Biochemist: The target is the preprotein translocase subunit SecB from the Terrabacteria group.

Target sequence: MKFNIVAPGIELVGATIKNLTVKNDIVDIEKDAKRSFGLTINEPYFETDDNGIFSIMNIDFEIEVEQSEKHKFIMELSLEGAFLSEGSISEKKFKQLVAVNGAAAIIGIARGKIETLTANIFNNGKIVIPFVNVIDYYKSME

Starting binder: MRLRLRISEDPDDSIEIEIEFDPDGDGRGPQIIRIEIDRKDPEFKEKLLSMMGSFLALLALFFA

The two are predicted to dock like this:
């Protein structure tokens, strides 16, 4: 089994942070802090040639934590994933796999990156985005 | 086009989930679906998973 296979017919060939901004006024995350998580999925780019189909998908993440007017954390992360078709998959099927399975893979990668980054930013606490259970459940059913 | 998901914690022990579809990607006239789920709701996990499933279905619908 290949580690880069997102689903039969699609391979993740790279994931790159394209932008990262952080403004932090929190030392320790309090249990009652108000948290907000957002993501924006932009329409994927596709390119087809004689050797297969290539795709680029960008997902922008926004994380906010508010403990008070003076103690806020704002993080923006743009993550770009690149995908290649495997085998003789149709363009329509490949686009479906990128839209759902590709997006799920990028979100899973972002979860790890956000957890690691925020664990190194705060003196105590970290942020784990809420998509984990849905993504893990989806991947376990493949 | 853009598909946006936001999950926000309310102080009143509830979760607000917002799904926004912006077909032109310019912020004008986006369609917004917004729900609020009480963490004490016995169907909390089922409702959360249902909303995440709807978001994935929209991904497949709009970007495939």
């Amino acid at each position: 089994m290949k580690f880069n296979i997102v689903a039969p017919g699609i391979e993740l060939v790279g994931a790159t942070i394209k932008n990262l901004t952080v403004k932090n006024d929190i030392v320790d995350i309090e249990k009652d802090a108000k948290r907000s998580f957002g993501l924006t999925i932009n329409e994927p780019y596709f390119e087809t040639d004689d050797n297969g189909i290539f795709s680029i998908m960008n997902i922008d993440f926004e994380i906010e934590v508010e403990q008070s007017e003076k103690h806020k954390f704002i993080m923006e992360l743009s993550l770009e994933g690149a995908f290649l078709s495997e085998g003789s998959i149709s363009e329509k099927k490949f686009k479906q796999l990128v839209a759902v399975n590709g997006a799920a893979a990028i979100i899973g990668i972002a979860r790890g990156k956000i957890e690691t980054l925020t664990a190194n930013i705060f003196n105590n606490g970290k942020i784990v985005i809420p998509f984990v259970n849905v993504i893990d459940y989806y991947k376990s059913m493949e | 086009m853009r598909l946006r998901l936001r999950i926000s914690e309310d102080p009143d022990d509830s979760i607000e989930i917002e799904i926004e579809f912006d077909p032109d990607g310019d912020g004008r006239g986006p369609q917004i679906i917004r729900i609020e789920i009480d963490r004490k709701d016995p169907e909390f996990k089922e409702k959360l998973l249902s909303m995440m499933g709807s978001f994935l279905a929209l991904l497949a619908l709009f970007f495939a």

Structural biologist: Every structure and outcome here is a computational prediction, not an assay result.

Biochemist: Take L5Y+F55L. Binder strand residue L5 and helix residue F55 both contact target L39 and F131.

Structural biologist: It underperforms in silico. No reliable binding mode emerges, so any explanation is tentative, but reshaping both side chains may spoil a shared hydrophobic fit.

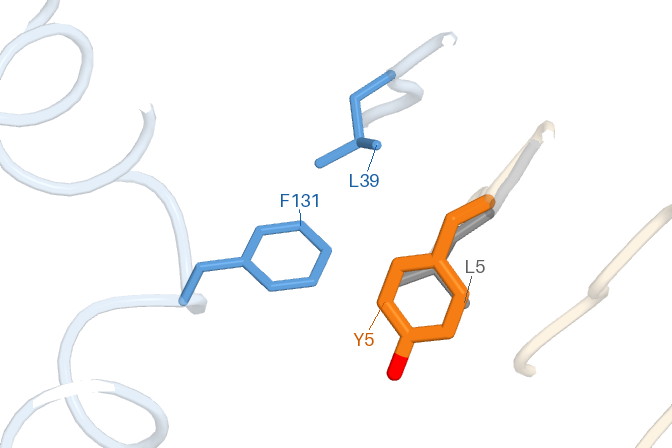
L5Y near target L39 and F131, with the old side chain gray, the new one orange and target residues blue. Only one of the repeated predictions is pictured each time, with dashes for its possible hydrogen bonds; the discussion ignores those that don't recur across predictions.

Biochemist: What about L48Y+L49A? In the helix, L48 has no stable contact and L49 grazes target V134.

Structural biologist: Predicted affinity is higher, making this the working design. Y48 hydrogen-bonds to the backbone of target P130, which leucine's side chain cannot do, and A49 meets target Y137. Either could contribute.

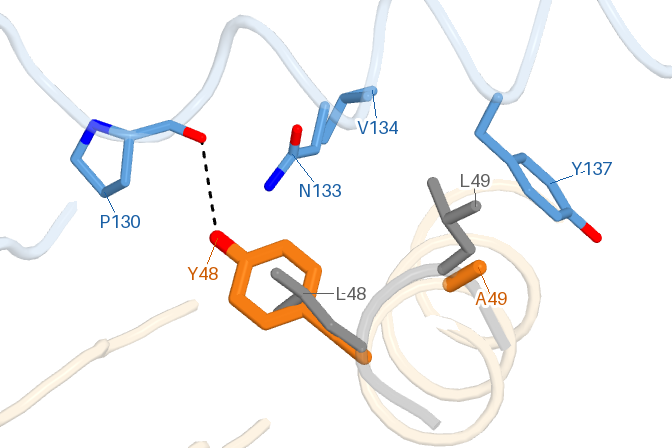
L48Y+L49A near target P130, V134 and Y137.

Biochemist: And R2P+A49P? R2 lies against target T40 and hydrogen-bonds to N42; A49 touches target Y137.

Structural biologist: This underperforms in silico. P49 keeps its contact, but P2 only brushes the target, and binder M1 loses its backbone pairing with target E43. Proline, lacking an amide hydrogen, probably disturbs strand and helix.

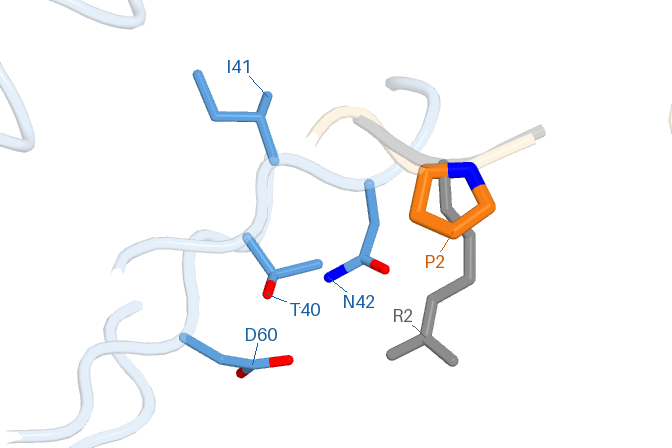
R2P near target T40, I41 and N42.

Biochemist: L5G+Y48F alters the side chains contacting target L39, F131 and P130.

Structural biologist: Predicted affinity drops. G5 keeps only its backbone bond to target L39, and F48, without the hydroxyl, has no lasting contact. Both losses plausibly matter.

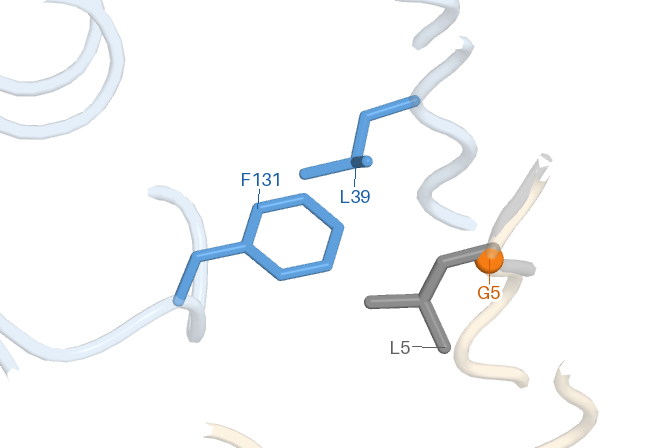
L5G near target L39 and F131.

Biochemist: R4M+R6L? Both strand arginines form salt bridges with target E62, and R6 hydrogen-bonds to target S36.

Structural biologist: Predicted affinity is essentially unchanged, so the working design stays. The replacements merely skim the target, suggesting those polar contacts add little net benefit.

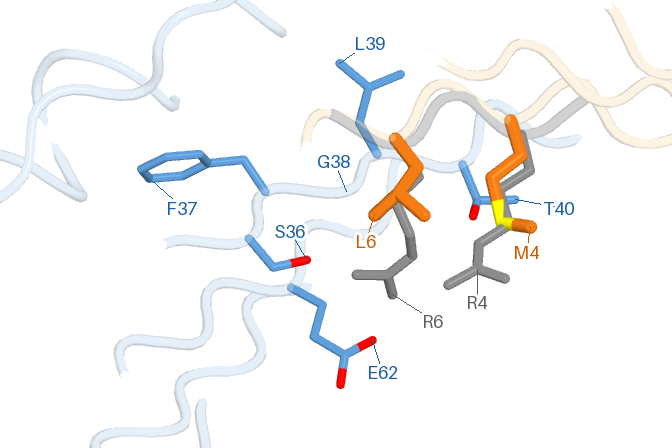
R4M+R6L near target S36, T40 and E62.

Biochemist: How about E9Q+F55M? E9 pairs with target R35 at the strand's end; F55 covers target L39, I41 and F131.

Structural biologist: It underperforms in silico by a wide margin. Q9 keeps the backbone pairing and reaches target F37, but M55 makes no consistent contact. Losing the ring may be costly, though the lost charge could matter too.

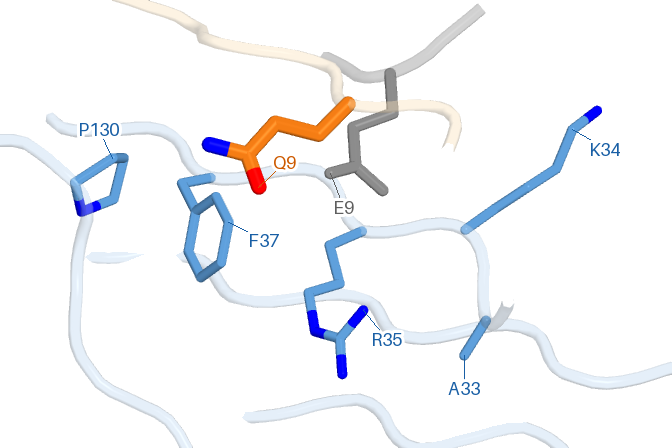
E9Q near target R35 and F37.

Biochemist: Next is S8E+A64N. S8 grazes target R35 and S36, and terminal A64 rests on target Q96.

Structural biologist: It performs about the same in silico and is not kept. E8 settles against target S36 while N64 loosens from Q96, so small effects may cancel.

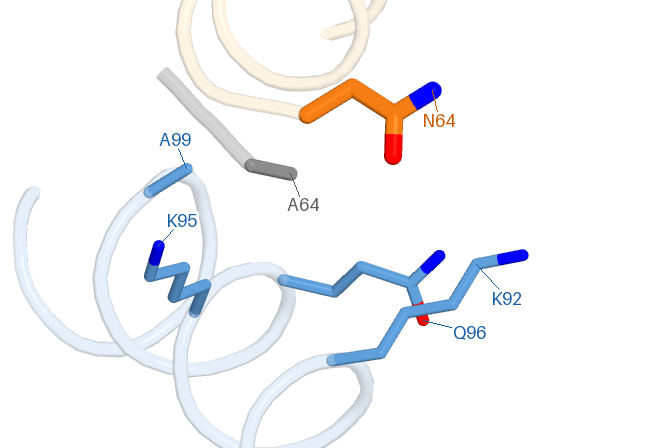
A64N near target K92 and Q96.

Biochemist: Y48N+G53M? Y48 bonds to target P130, and helical G53 hardly reaches target Y137.

Structural biologist: The candidate has lower predicted affinity. N48 touches target V132 and M53 meets V134 and Y138, but the P130 bond disappears, as do the binder's L5 packing on target L39 and F63 packing on target I41. The new contacts apparently fail to compensate.

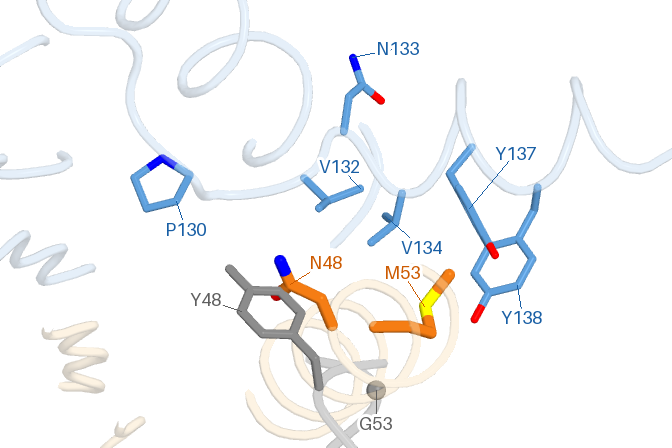
Y48N+G53M near target P130, V132, V134 and Y138.

Biochemist: Consider R6Y+I7L. R6 engages target S36 and E62; I7 pairs with target F37 and touches P130.

Structural biologist: It underperforms in silico. Y6 keeps the bond to target S36, and L7 adds target F131. The salt bridge goes, but that was tolerated earlier, so the contacts offer no clear explanation.

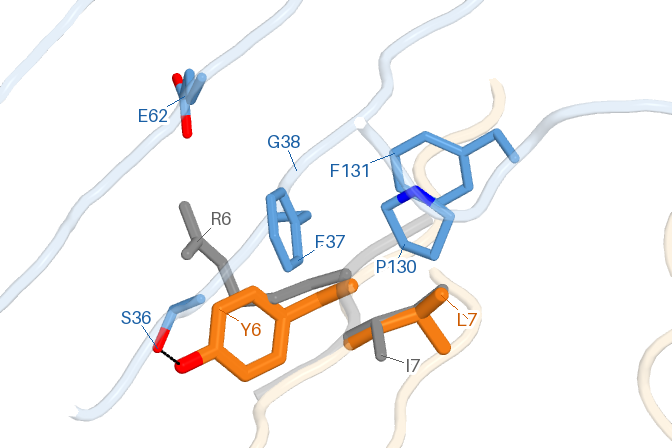
R6Y+I7L near target S36, F37, P130 and F131.

Biochemist: R4I+F55I replaces a salt bridge to target E62 and the ring over target L39, I41 and F131.

Structural biologist: Predicted affinity falls. I4 lies against target T40, while I55 loses steady contact. Since R4 was replaceable before, I suspect isoleucine is too short at 55.

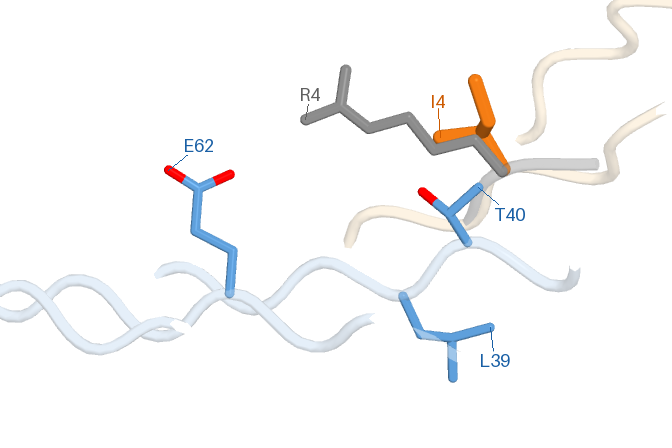
R4I near target T40 and E62.

Biochemist: And E9L+F62L? E9 bonds to target R35, whereas the binder's helical F62 has no stable target contact.

Structural biologist: This outperforms the working design in silico and replaces it. L9 keeps the backbone pairing and lies against target R35 and F37, and binder P11 reaches target K34. Added nonpolar contact may help, or L62, still unengaged, may act indirectly.

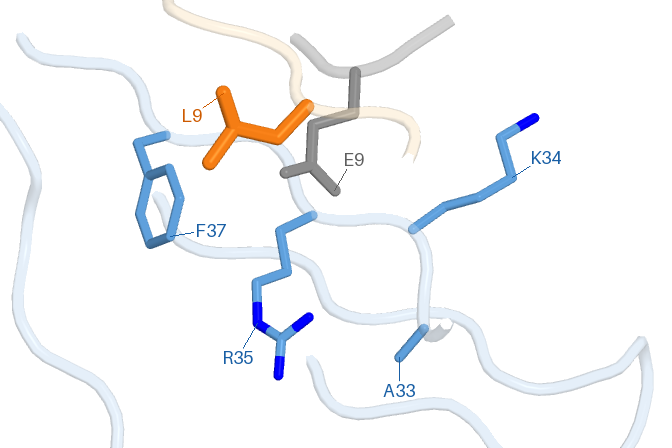
E9L near target K34, R35 and F37.

Biochemist: M1K+L9E restores the glutamate. M1 pairs with target E43, and L9 contacts target R35 and F37.

Structural biologist: Predicted affinity rises, and both are carried forward. K1 adds packing and another backbone-mediated bond with target E43, whose charge may suit lysine. E9 retains only its backbone pairing, so leucine there seems dispensable.

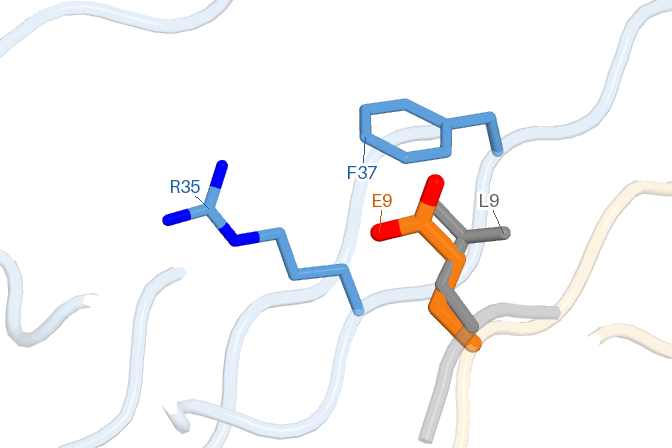
L9E near target R35 and F37.

Biochemist: What of A49L+G53F? A49 touches target Y137, while G53 makes no regular contact.

Structural biologist: The two designs are about level in silico, so nothing is kept. Neither larger side chain engages the target steadily, which probably explains it.

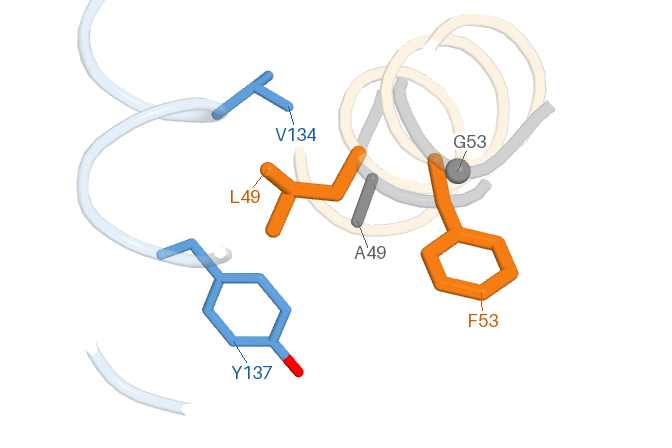
A49L+G53F near target V134 and Y137.

Biochemist: E9K+A64V? E9 pairs with target R35, and A64 sits against target Q96.

Structural biologist: Predicted affinity is far lower. Both contacts persist, but binder K1 loses a bond to target E43, and binder L59 leaves target A103. Lysine beside the target's positive R35 may be repelled.

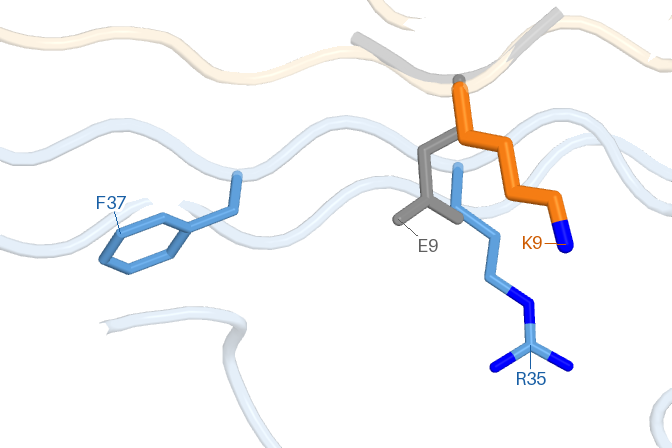
E9K near target R35 and F37.

Biochemist: G53K+A64V pairs that same substitution beside target Q96 with one at the unengaged glycine.

Structural biologist: Predicted affinity hardly moves, and the working design stands. K53 finds no partner and V64 still touches target Q96. Valine seems tolerated, pointing to E9K as the previous candidate's problem.

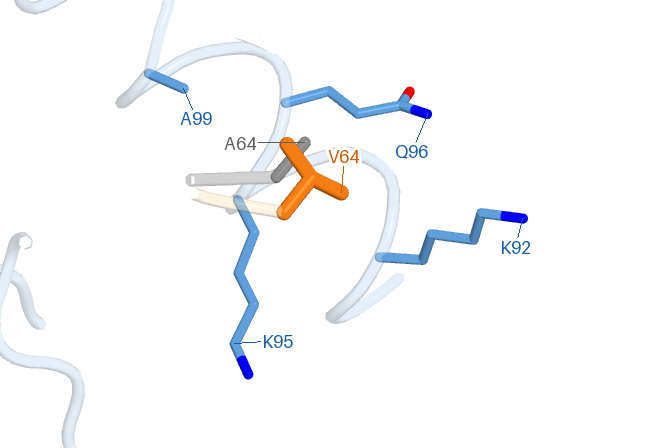
A64V near target Q96 and A99.

Biochemist: S8E+A49L? S8 skims target R35 and S36, and A49 contacts target Y137.

Structural biologist: It matches the working design in silico without displacing it. E8 stays peripheral; L49 touches target Y137 and bonds to it through its backbone. Leucine again seems acceptable, hinting that Y48 drove the earlier gain.

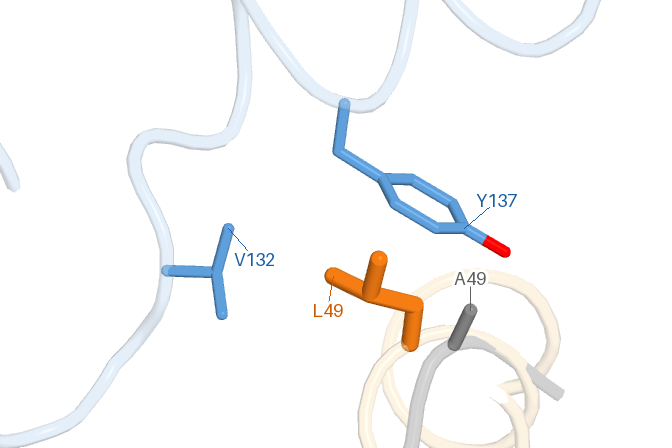
A49L near target V132 and Y137.

Biochemist: And D13G+A60L? D13, in the second strand, has no steady contact; helical A60 just reaches target V100.

Structural biologist: It outperforms in silico and becomes the working design. L60 now packs against target V100, and binder L5 shifts from target F131 to V132. The longer nonpolar side chain plausibly fills space, though G13, still without contact, may contribute indirectly.

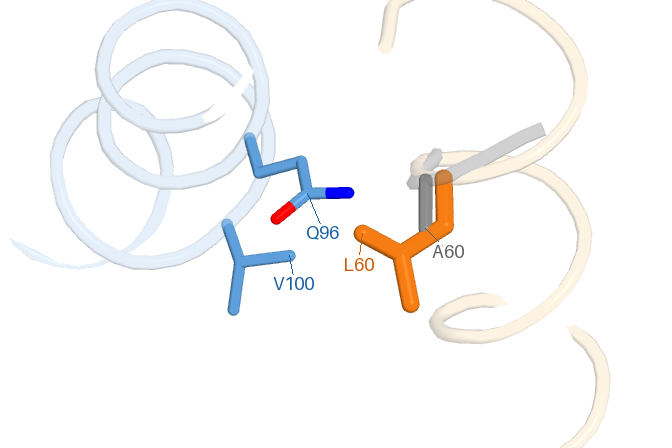
A60L near target Q96 and V100.

Biochemist: Which design is best overall?

Structural biologist: That one, carrying M1K+D13G+L48Y+L49A+A60L+F62L. Its predicted affinity is far higher than the starting binder's, and its interface is modelled with confidence.

Final binder: KRLRLRISEDPDGSIEIEIEFDPDGDGRGPQIIRIEIDRKDPEFKEKYASMMGSFLALLLLLFA

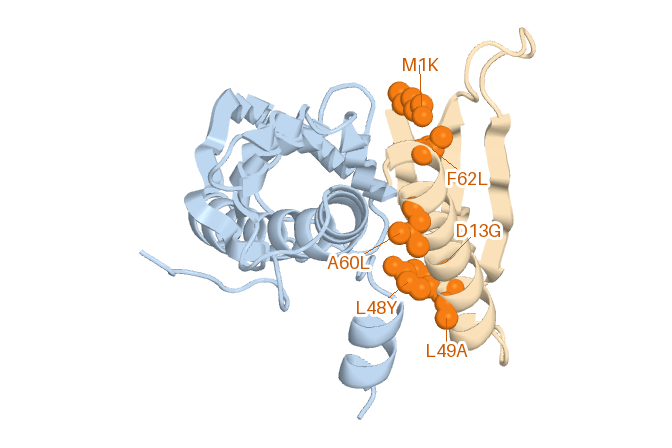
The final complex, with the target pale blue, the binder pale orange and side chains differing from the start as orange spheres.

Biochemist: So what does this target want?

Structural biologist: The predictions favor a strand whose backbone, at binder positions 1, 3, 5, 7 and 9, pairs with target E43, I41, L39, F37 and R35. Alongside it, they favor hydrophobic side chains: binder L5, M52, F55, L59 and F63 over target L39, I41, V132 and V134, and binder L56 and L60 against target V100. Tyrosine suits binder position 48, where it ends up bonding to the backbone of target F131, and lysine suits position 1.

Binder positions 4, 8, 53 and 64 look more permissive. The predictions argue against replacing the ring at 55, glycine or tyrosine at 5, prolines at 2 and 49, and a positive charge at 9. Because the substitutions came in pairs, each single-position preference remains an inference.